# Fitting an antibody to an acidic face of HPr

How can a binder grip a surface where carboxylates lie beside small hydrophobic side chains and exposed backbone? The acids need hydrogen-bond donors or positive charges to replace the water they lose, while their nonpolar neighbours need close packing. This was the problem posed by a patch of strand and helix on the phosphocarrier protein HPr from Microbacteriaceae.

Target sequence: MTRASQTVVVVNPSGLHARPATELSRLAGSLESSVQIAARGRSVNGASVLGVMSLGIGRGDEIEVTCDGPTADIDLDTLITAVESGLGESLS

Starting antibody Fv: VH: QVQLVESGGGVVQPGRSLRLSCAASGFTFSRYYMHWVRQAPGKGLEWVALILSKAGVSYYADSVKGRFTISRDNSKNTVYLQVNTLRAEDTALYYCARKIETSSTDDDYSLDYWGQGTLVTVSS VL: QSVLTQPPSVSAAPGQMVTISCSGSSSIFDGNTVSWYQHLPGTAPKLLIYDANKRASGIPDRFSGSKSGTSVTLGITGLQTGDEADYYCGTYDNSRITQVFGGGTKLTVL

Computed backbone of the complex, before any changes:
Amino acid sequence: MTRASQTVVVVNPSGLHARPATELSRLAGSLESSVQIAARGRSVNGASVLGVMSLGIGRGDEIEVTCDGPTADIDLDTLITAVESGLGESLS
Amino acid sequence: QVQLVESGGGVVQPGRSLRLSCAASGFTFSRYYMHWVRQAPGKGLEWVALILSKAGVSYYADSVKGRFTISRDNSKNTVYLQVNTLRAEDTALYYCARKIETSSTDDDYSLDYWGQGTLVTVSS
Amino acid sequence: QSVLTQPPSVSAAPGQMVTISCSGSSSIFDGNTVSWYQHLPGTAPKLLIYDANKRASGIPDRFSGSKSGTSVTLGITGLQTGDEADYYCGTYDNSRITQVFGGGTKLTVL
Repeated sequence: MTRASQTVVVVNPSGLHARPATELSRLAGSLESSVQIAARGRSVNGASVLGVMSLGIGRGDEIEVTCDGPTADIDLDTLITAVESGLGESLS
Repeated sequence: QVQLVESGGGVVQPGRSLRLSCAASGFTFSRYYMHWVRQAPGKGLEWVALILSKAGVSYYADSVKGRFTISRDNSKNTVYLQVNTLRAEDTALYYCARKIETSSTDDDYSLDYWGQGTLVTVSS
Repeated sequence: QSVLTQPPSVSAAPGQMVTISCSGSSSIFDGNTVSWYQHLPGTAPKLLIYDANKRASGIPDRFSGSKSGTSVTLGITGLQTGDEADYYCGTYDNSRITQVFGGGTKLTVL
């Protein structure tokens, strides 16, 4: 079992509101690894939109992304890149 | 052990450009956010720029916005600062620093390792 | 210019104790973590305290940090001549995704 994790800053102007939360959870659910998202002493299933939104993440907040599975390192890089890029929202 | 080594400083005339480099070793560079911080003679620390780990997204102090560009090459474990249109007030010792990585429950943005700095002197 | 306010200098004799305050006058200070850095002239700055009260690796326990509301304090007990340095508090401005430092405090050990 391979496990990889990294903290990442959420850069979205309104944080992980419904639209980017849905994209994060869609991406997490598409990956081979099981994905956990942690913040504020809580950990939720990354593939759960309601779970991710329940964390109450605003702009500039950190989340910890943890991937478990044979492709954990690659899947983590995919998720971190997506979060840093704004999960489909324009950052300019 | 963790090591950050800056280079590329020098004496230049106003309006000229320099490229600063920071070579990193002793840690998984591609997992860490990197910063530049400077200190002008007789002054305190001034934060300059931040680059995120993978997407190339960067943030700048207002004093350097539009003139400075931070970048990174994760294959070379190196972060760069392109300093353009230099002014006398850009004269400073430029430090490279690494953001601490802690548990997500801490939300910590501290800079846990720093280099020794590279000196930029803007003189006519 | 700095949104974090520190006294410009403090001094005490060897073996004594000092505290250095750091306060913010804006929302960037409230709700964010605070760090403390030691800067000995001619060396790299060194992280002393992160998350307001946690010592960085290798930092002796005579350095301590505390936070009460928007007021943050670095405490140094058992002062040594080698503690003579500049001390900076730092915090994160989450609205701009930027870092902020205090103006620094020069500690003199007399």

Residues are numbered sequentially along each chain, not by an antibody convention. All structures and outcomes here were computed, and none was measured at the bench. Each trial edited the baseline, meaning the best design up to that point.

## 1. Heavy-chain Y33->L

Heavy-chain Y33, in CDR-H1, lay against target V9 and hydrogen-bonded to both the V9 backbone and target E84. By the model's reckoning, the Y33->L variant was a far weaker binder than the baseline. It had no reliable bound structure. Leucine is hydrophobic but has no side-chain donor, so losing the two hydrogen bonds probably mattered.

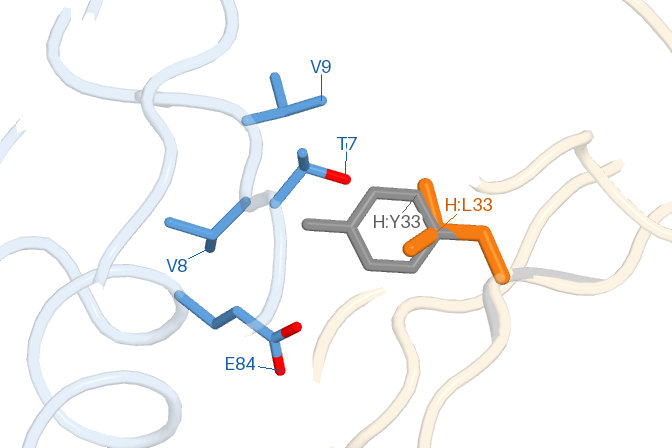
Heavy-chain Y33->L laid onto the baseline pose near target V9 and E84, with the old side chain gray, the new one orange and target residues blue. Throughout, dashed lines are the polar contacts of just the one model drawn; the text counts only contacts that most of the models share.

## 2. Heavy-chain K54->H

In CDR-H2, heavy-chain K54 formed a salt bridge with target D77, hydrogen-bonded to Q6 and rested on I80, while its backbone bonded to E84. What K54->H did, basically, was sharply reduce predicted binding. The model could not place the variant with confidence. Histidine, shorter and mostly neutral, was presumably unable to replace the charge pair.

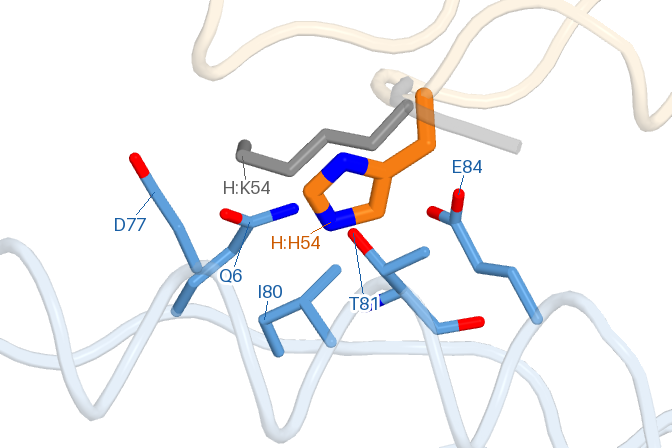
Heavy-chain K54->H laid onto the baseline pose near target Q6, D77 and I80.

## 3. Heavy-chain Y59->D

Heavy-chain Y59, also in CDR-H2, only grazed target V11 and R59. When Y59->D was introduced, the modelled complex was much weaker, and its geometry became uncertain. Such slight contacts do not explain so large a loss, though the ring may have supported neighbouring binder residues.

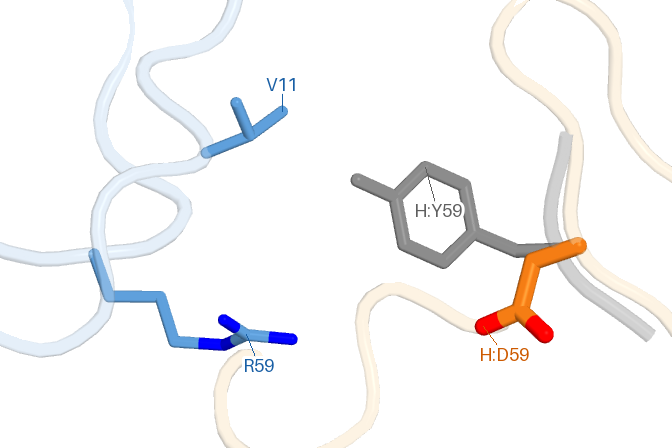
Heavy-chain Y59->D beside target V11 and R59.

## 4. Heavy-chain S53->A

Heavy-chain S53 in CDR-H2 hydrogen-bonded to target Q6 and E84, and gave E84 a further bond from its backbone. With S53->A, the complex was predicted to form far less readily. No dependable pose emerged. Alanine differs from serine only in lacking the hydroxyl, which suggests that this group helped anchor the loop.

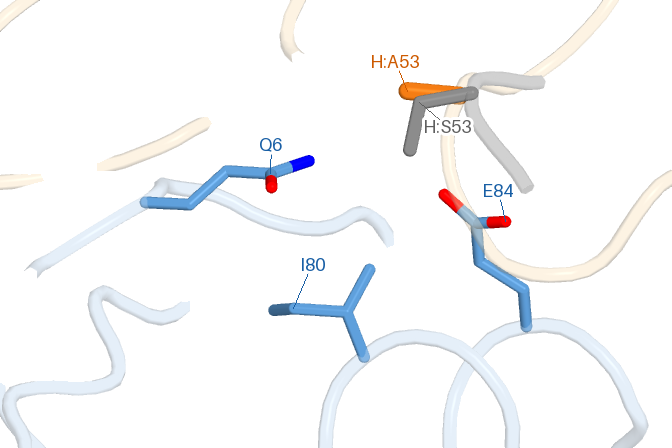
Heavy-chain S53->A laid onto the baseline pose near target Q6, I80 and E84.

## 5. Heavy-chain S104->H and light-chain Y92->R

Heavy-chain S104 in CDR-H3 touched target A38 and E64. Light-chain Y92 in CDR-L3 covered target G60 and hydrogen-bonded to its backbone. The predicted affinity of the variant with S104->H and Y92->R came out far behind the baseline. Its placement was unresolved. Histidine may have crowded the target, or arginine may have fitted G60 poorly, but the effects could not be separated.

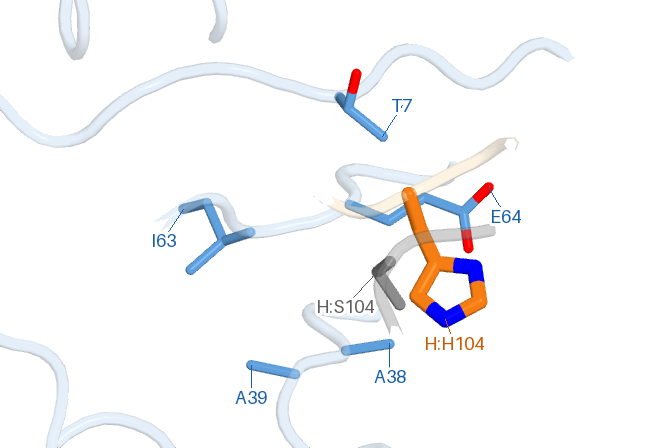
Heavy-chain S104->H laid onto the baseline pose near target A38 and E64.

## 6. Heavy-chain Y59->W

This edit enlarged the heavy-chain ring that brushed target V11 and R59. In the Y59->W variant, modelled recognition of the target was poorer than in the baseline. Tryptophan did settle against V11, so closer contact was not enough. The loss was milder than with aspartate, consistent with a preference for an aromatic ring of tyrosine's size.

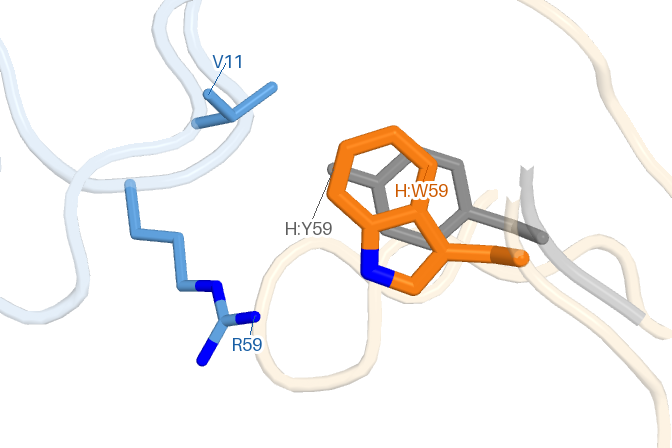
Heavy-chain Y59->W beside target V11 and R59.

## 7. Heavy-chain Y33->Q

An amide replaced the heavy-chain phenol that linked target V9 and E84. The model judged the Y33->Q variant a far weaker binder than the baseline and found no convincing way to dock it. Glutamine can donate hydrogen bonds, so polarity alone seemed insufficient without the reach and rigidity of the ring.

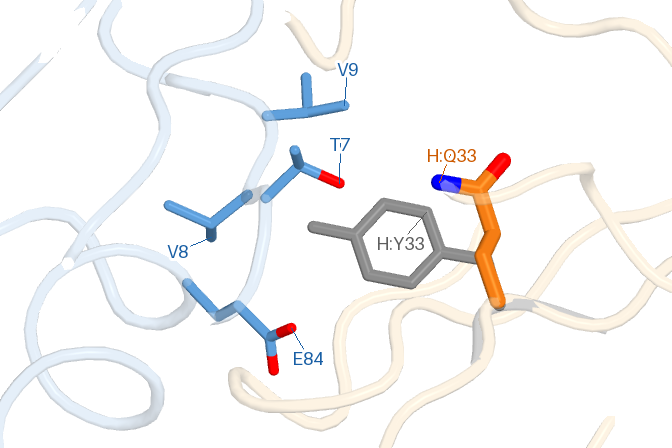
Heavy-chain Y33->Q laid onto the baseline pose near target V9 and E84.

## 8. Heavy-chain Y33->R and light-chain I97->Y

Heavy-chain Y33 bridged target V9 and E84, while light-chain I97 in CDR-L3 sat against target V11, R59 and G60. What Y33->R and I97->Y did together was greatly reduce predicted binding. No trustworthy contacts could be assigned. Arginine might have paired with E84 but probably could not mimic tyrosine's shape, although either edit could have caused the loss.

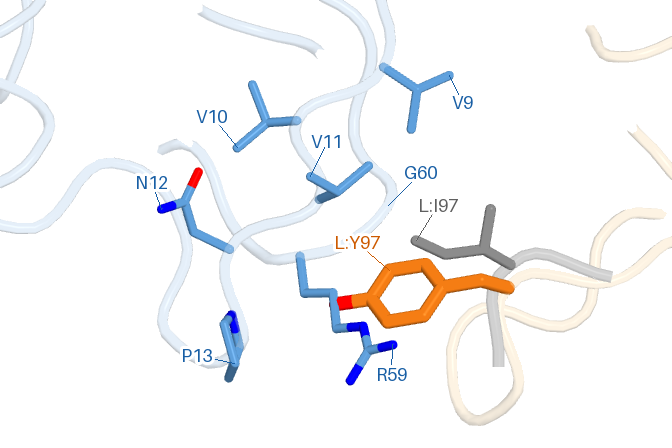
Light-chain I97->Y laid onto the baseline pose near target V11, R59 and G60.

## 9. Heavy-chain D107->S

Heavy-chain D107 in CDR-H3 lay close to another carboxylate, that of target E62. When D107->S was introduced, the modelled complex was tighter, and this variant became the baseline. S107 hydrogen-bonded to E62, and heavy-chain T102 gained a bond to the same residue. The likely benefit was the exchange of like-charge repulsion for a neutral donor.

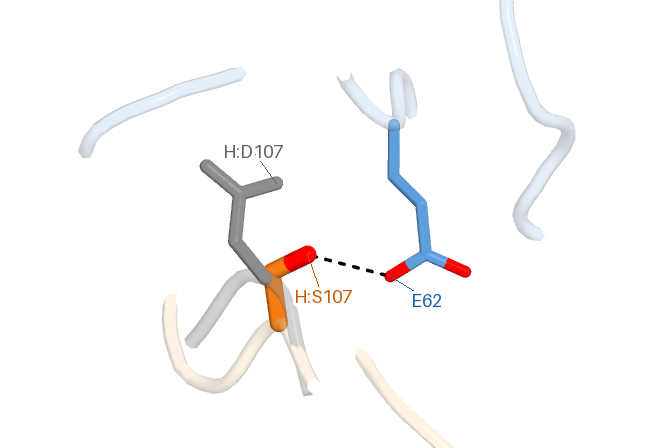
Heavy-chain D107->S beside target E62.

## 10. Heavy-chain S104->V and light-chain I97->Y

In the new baseline, heavy-chain S104 touched target A38 and E64, hydrogen-bonded to E64 and shared a backbone bond with R40. Light-chain I97 leaned on target R59. With S104->V and I97->Y, the complex was expected to form much less readily.

V104 met target E62, I63 and E64. Y97 lay against target V11 and R59, bonding to R59 and the V11 backbone. However, the serine's bonds vanished, heavy-chain T102 lost its bond to E62, and light-chain Y92 no longer packed against G60. These losses may have outweighed the gains, but neither edit was tested alone.

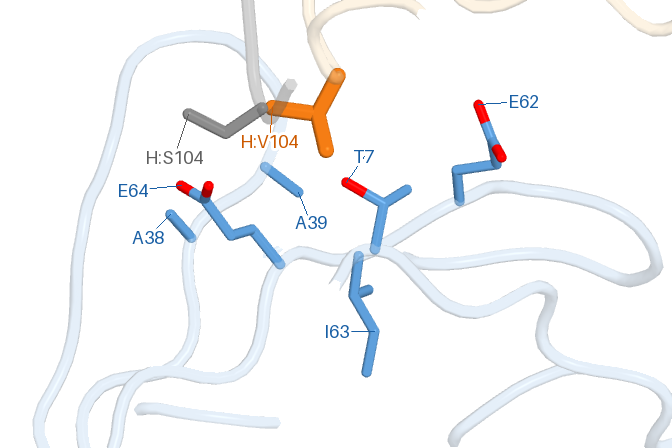
Heavy-chain S104->V beside target A38, E62, I63 and E64.

## 11. Heavy-chain Y33->S

Heavy-chain Y33 still joined target V9 and E84. Set against the baseline, the computed affinity of the Y33->S variant came out far behind. The binding mode was left in doubt. Serine has a hydroxyl but holds it close to the backbone, probably too far from tyrosine's partners.

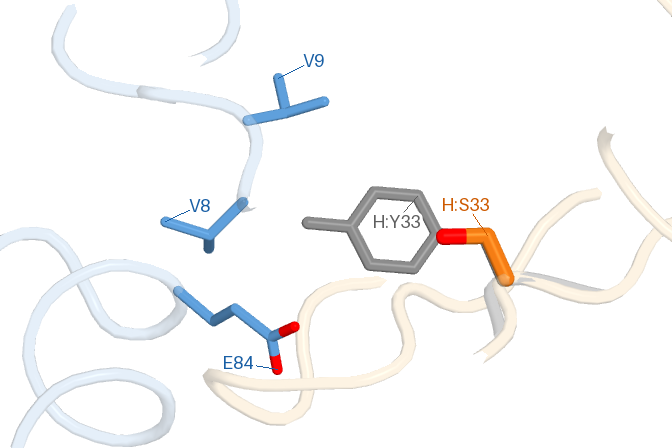
Heavy-chain Y33->S laid onto the baseline pose near target V8, V9 and E84.

## 12. Heavy-chain K54->Q

Heavy-chain K54 contacted target Q6, I80 and E84 and paired with D77. In the K54->Q variant, predicted recognition was much poorer than in the baseline, with no well-defined complex. Glutamine retains hydrogen-bonding ability but lacks charge. Together with the histidine result, this pointed to a need for a long, positive side chain.

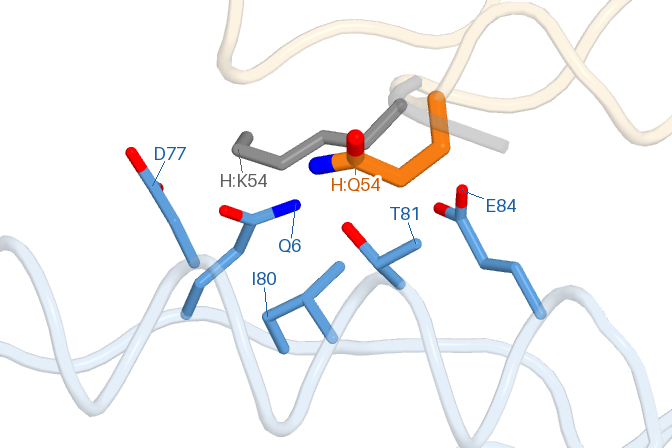
Heavy-chain K54->Q laid onto the baseline pose near target Q6, D77 and I80.

## 13. Heavy-chain S53->H

An imidazole replaced the heavy-chain hydroxyl that bonded to target Q6 and E84. By the model's estimate, the S53->H variant bound far more weakly than the baseline. It could not be positioned reliably. Alanine had lacked a donor and histidine was probably too bulky, so the position seemed to require both small size and polarity.

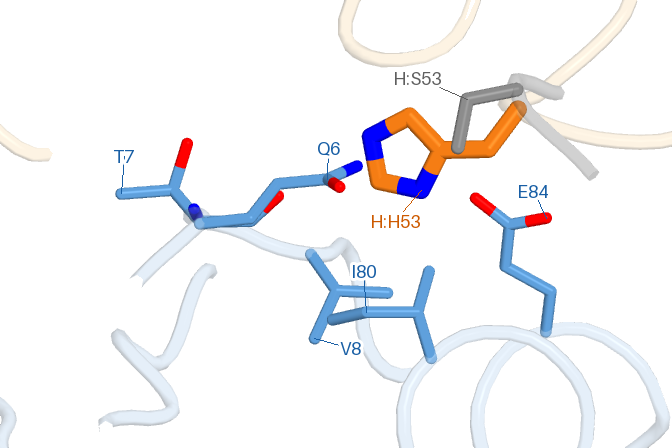
Heavy-chain S53->H laid onto the baseline pose near target Q6, I80 and E84.

## 14. Heavy-chain R31->S

In this baseline, heavy-chain R31 in CDR-H1 lay along target Q6 and hydrogen-bonded to the S5 backbone. The effect of R31->S was to cut predicted binding steeply. No clear bound arrangement remained. Serine presumably lacked the reach for those contacts, and it also removed a positive charge facing an acidic surface.

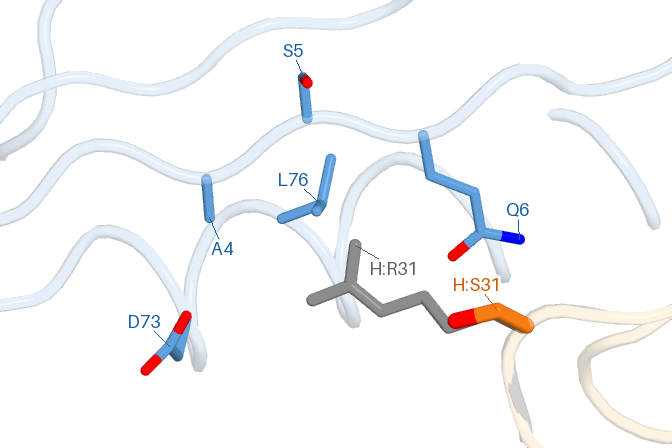
Heavy-chain R31->S laid onto the baseline pose near target S5, Q6 and D73.

## 15. Heavy-chain L52->T

Heavy-chain L52 in CDR-H2 rested against target E84. When L52->T was introduced, the computed complex was much weaker.

T52 still touched E84 and added a hydrogen bond, while heavy-chain R31 gained links to target Q6 and D73, and heavy-chain K54 reached T81. But heavy-chain Y33 lost its bond to E84, K54 lost its bond to Q6, and heavy-chain A55 lost its packing against E84. The new hydroxyl may have disturbed a network that already satisfied the carboxylate.

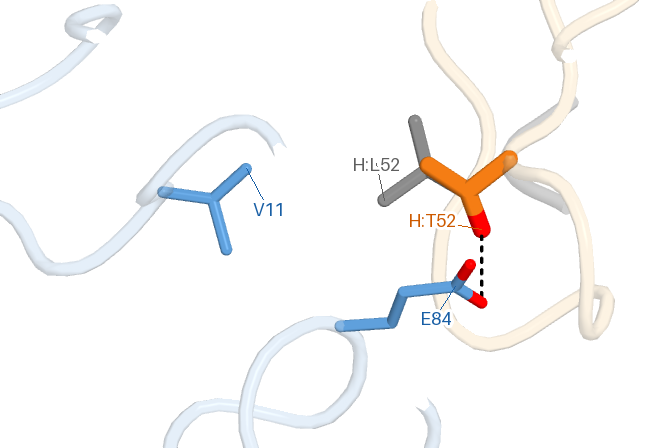
Heavy-chain L52->T beside target V11 and E84.

## 16. Heavy-chain L52->F and E101->Q

Heavy-chain L52 touched only target E84, and heavy-chain E101 in CDR-H3 had no consistent partner on the target. With L52->F and E101->Q, the complex was predicted to form more readily, and both edits were kept.

F52 spanned target V9, V11 and E84, and Q101 hydrogen-bonded to the T7 backbone. Heavy-chain R31 gained a salt bridge to target D73, a backbone bond to Q6 and contact with L76. Meanwhile, heavy-chain T102 lost its bond to E62, and heavy-chain S104 let go of A38 and R40. Broader nonpolar packing, the new amide donor or reduced negative charge could each have helped, so neither edit can take sole credit.

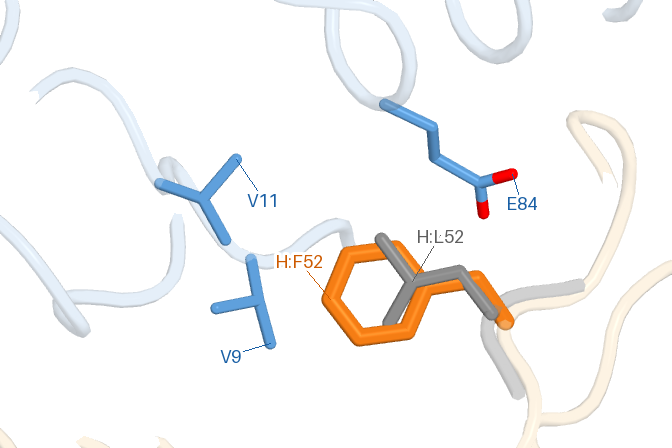
Heavy-chain L52->F beside target V9, V11 and E84.

## The resulting design

The best design carried heavy-chain D107->S, L52->F and E101->Q. It was predicted to bind far better than the starting antibody, and its interface was modelled with confidence.

Final sequence: VH: QVQLVESGGGVVQPGRSLRLSCAASGFTFSRYYMHWVRQAPGKGLEWVALIFSKAGVSYYADSVKGRFTISRDNSKNTVYLQVNTLRAEDTALYYCARKIQTSSTDSDYSLDYWGQGTLVTVSS VL: QSVLTQPPSVSAAPGQMVTISCSGSSSIFDGNTVSWYQHLPGTAPKLLIYDANKRASGIPDRFSGSKSGTSVTLGITGLQTGDEADYYCGTYDNSRITQVFGGGTKLTVL

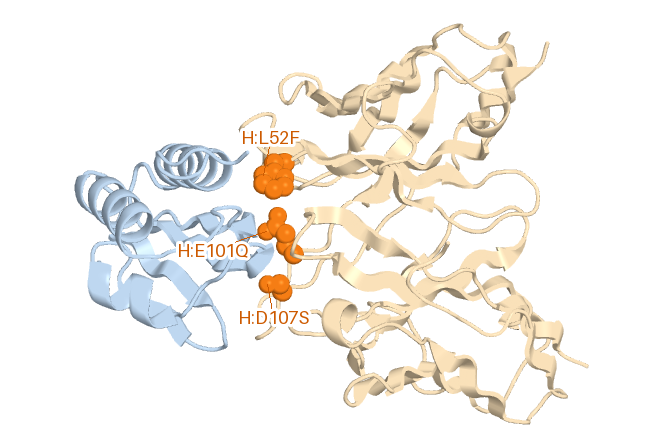
The whole final complex, with the target pale blue, the binder pale orange and side chains that differ from the start as orange spheres.

## What this target wants from a binder

The predictions favored a precise heavy-chain core: tyrosine at 33 to link target V9 and E84, a small hydroxyl at 53 for Q6 and E84, and long, positive side chains at 31 and 54 facing D73 and D77. At heavy-chain 52 they favored a hydrophobic residue, with phenylalanine succeeding alongside glutamine at 101.

Around target E62, the preferred design kept a salt bridge from heavy-chain K99 and placed a neutral donor at heavy-chain 107. It also retained light-chain Y92 and I97 against target G60 and R59, though these positions were changed only in paired edits.

The predictions argued against placing an acid beside target E62, shortening or neutralizing the positive side chains at heavy-chain 31 and 54, adding a hydroxyl at heavy-chain 52, or treating the lightly contacting heavy-chain Y59 as dispensable.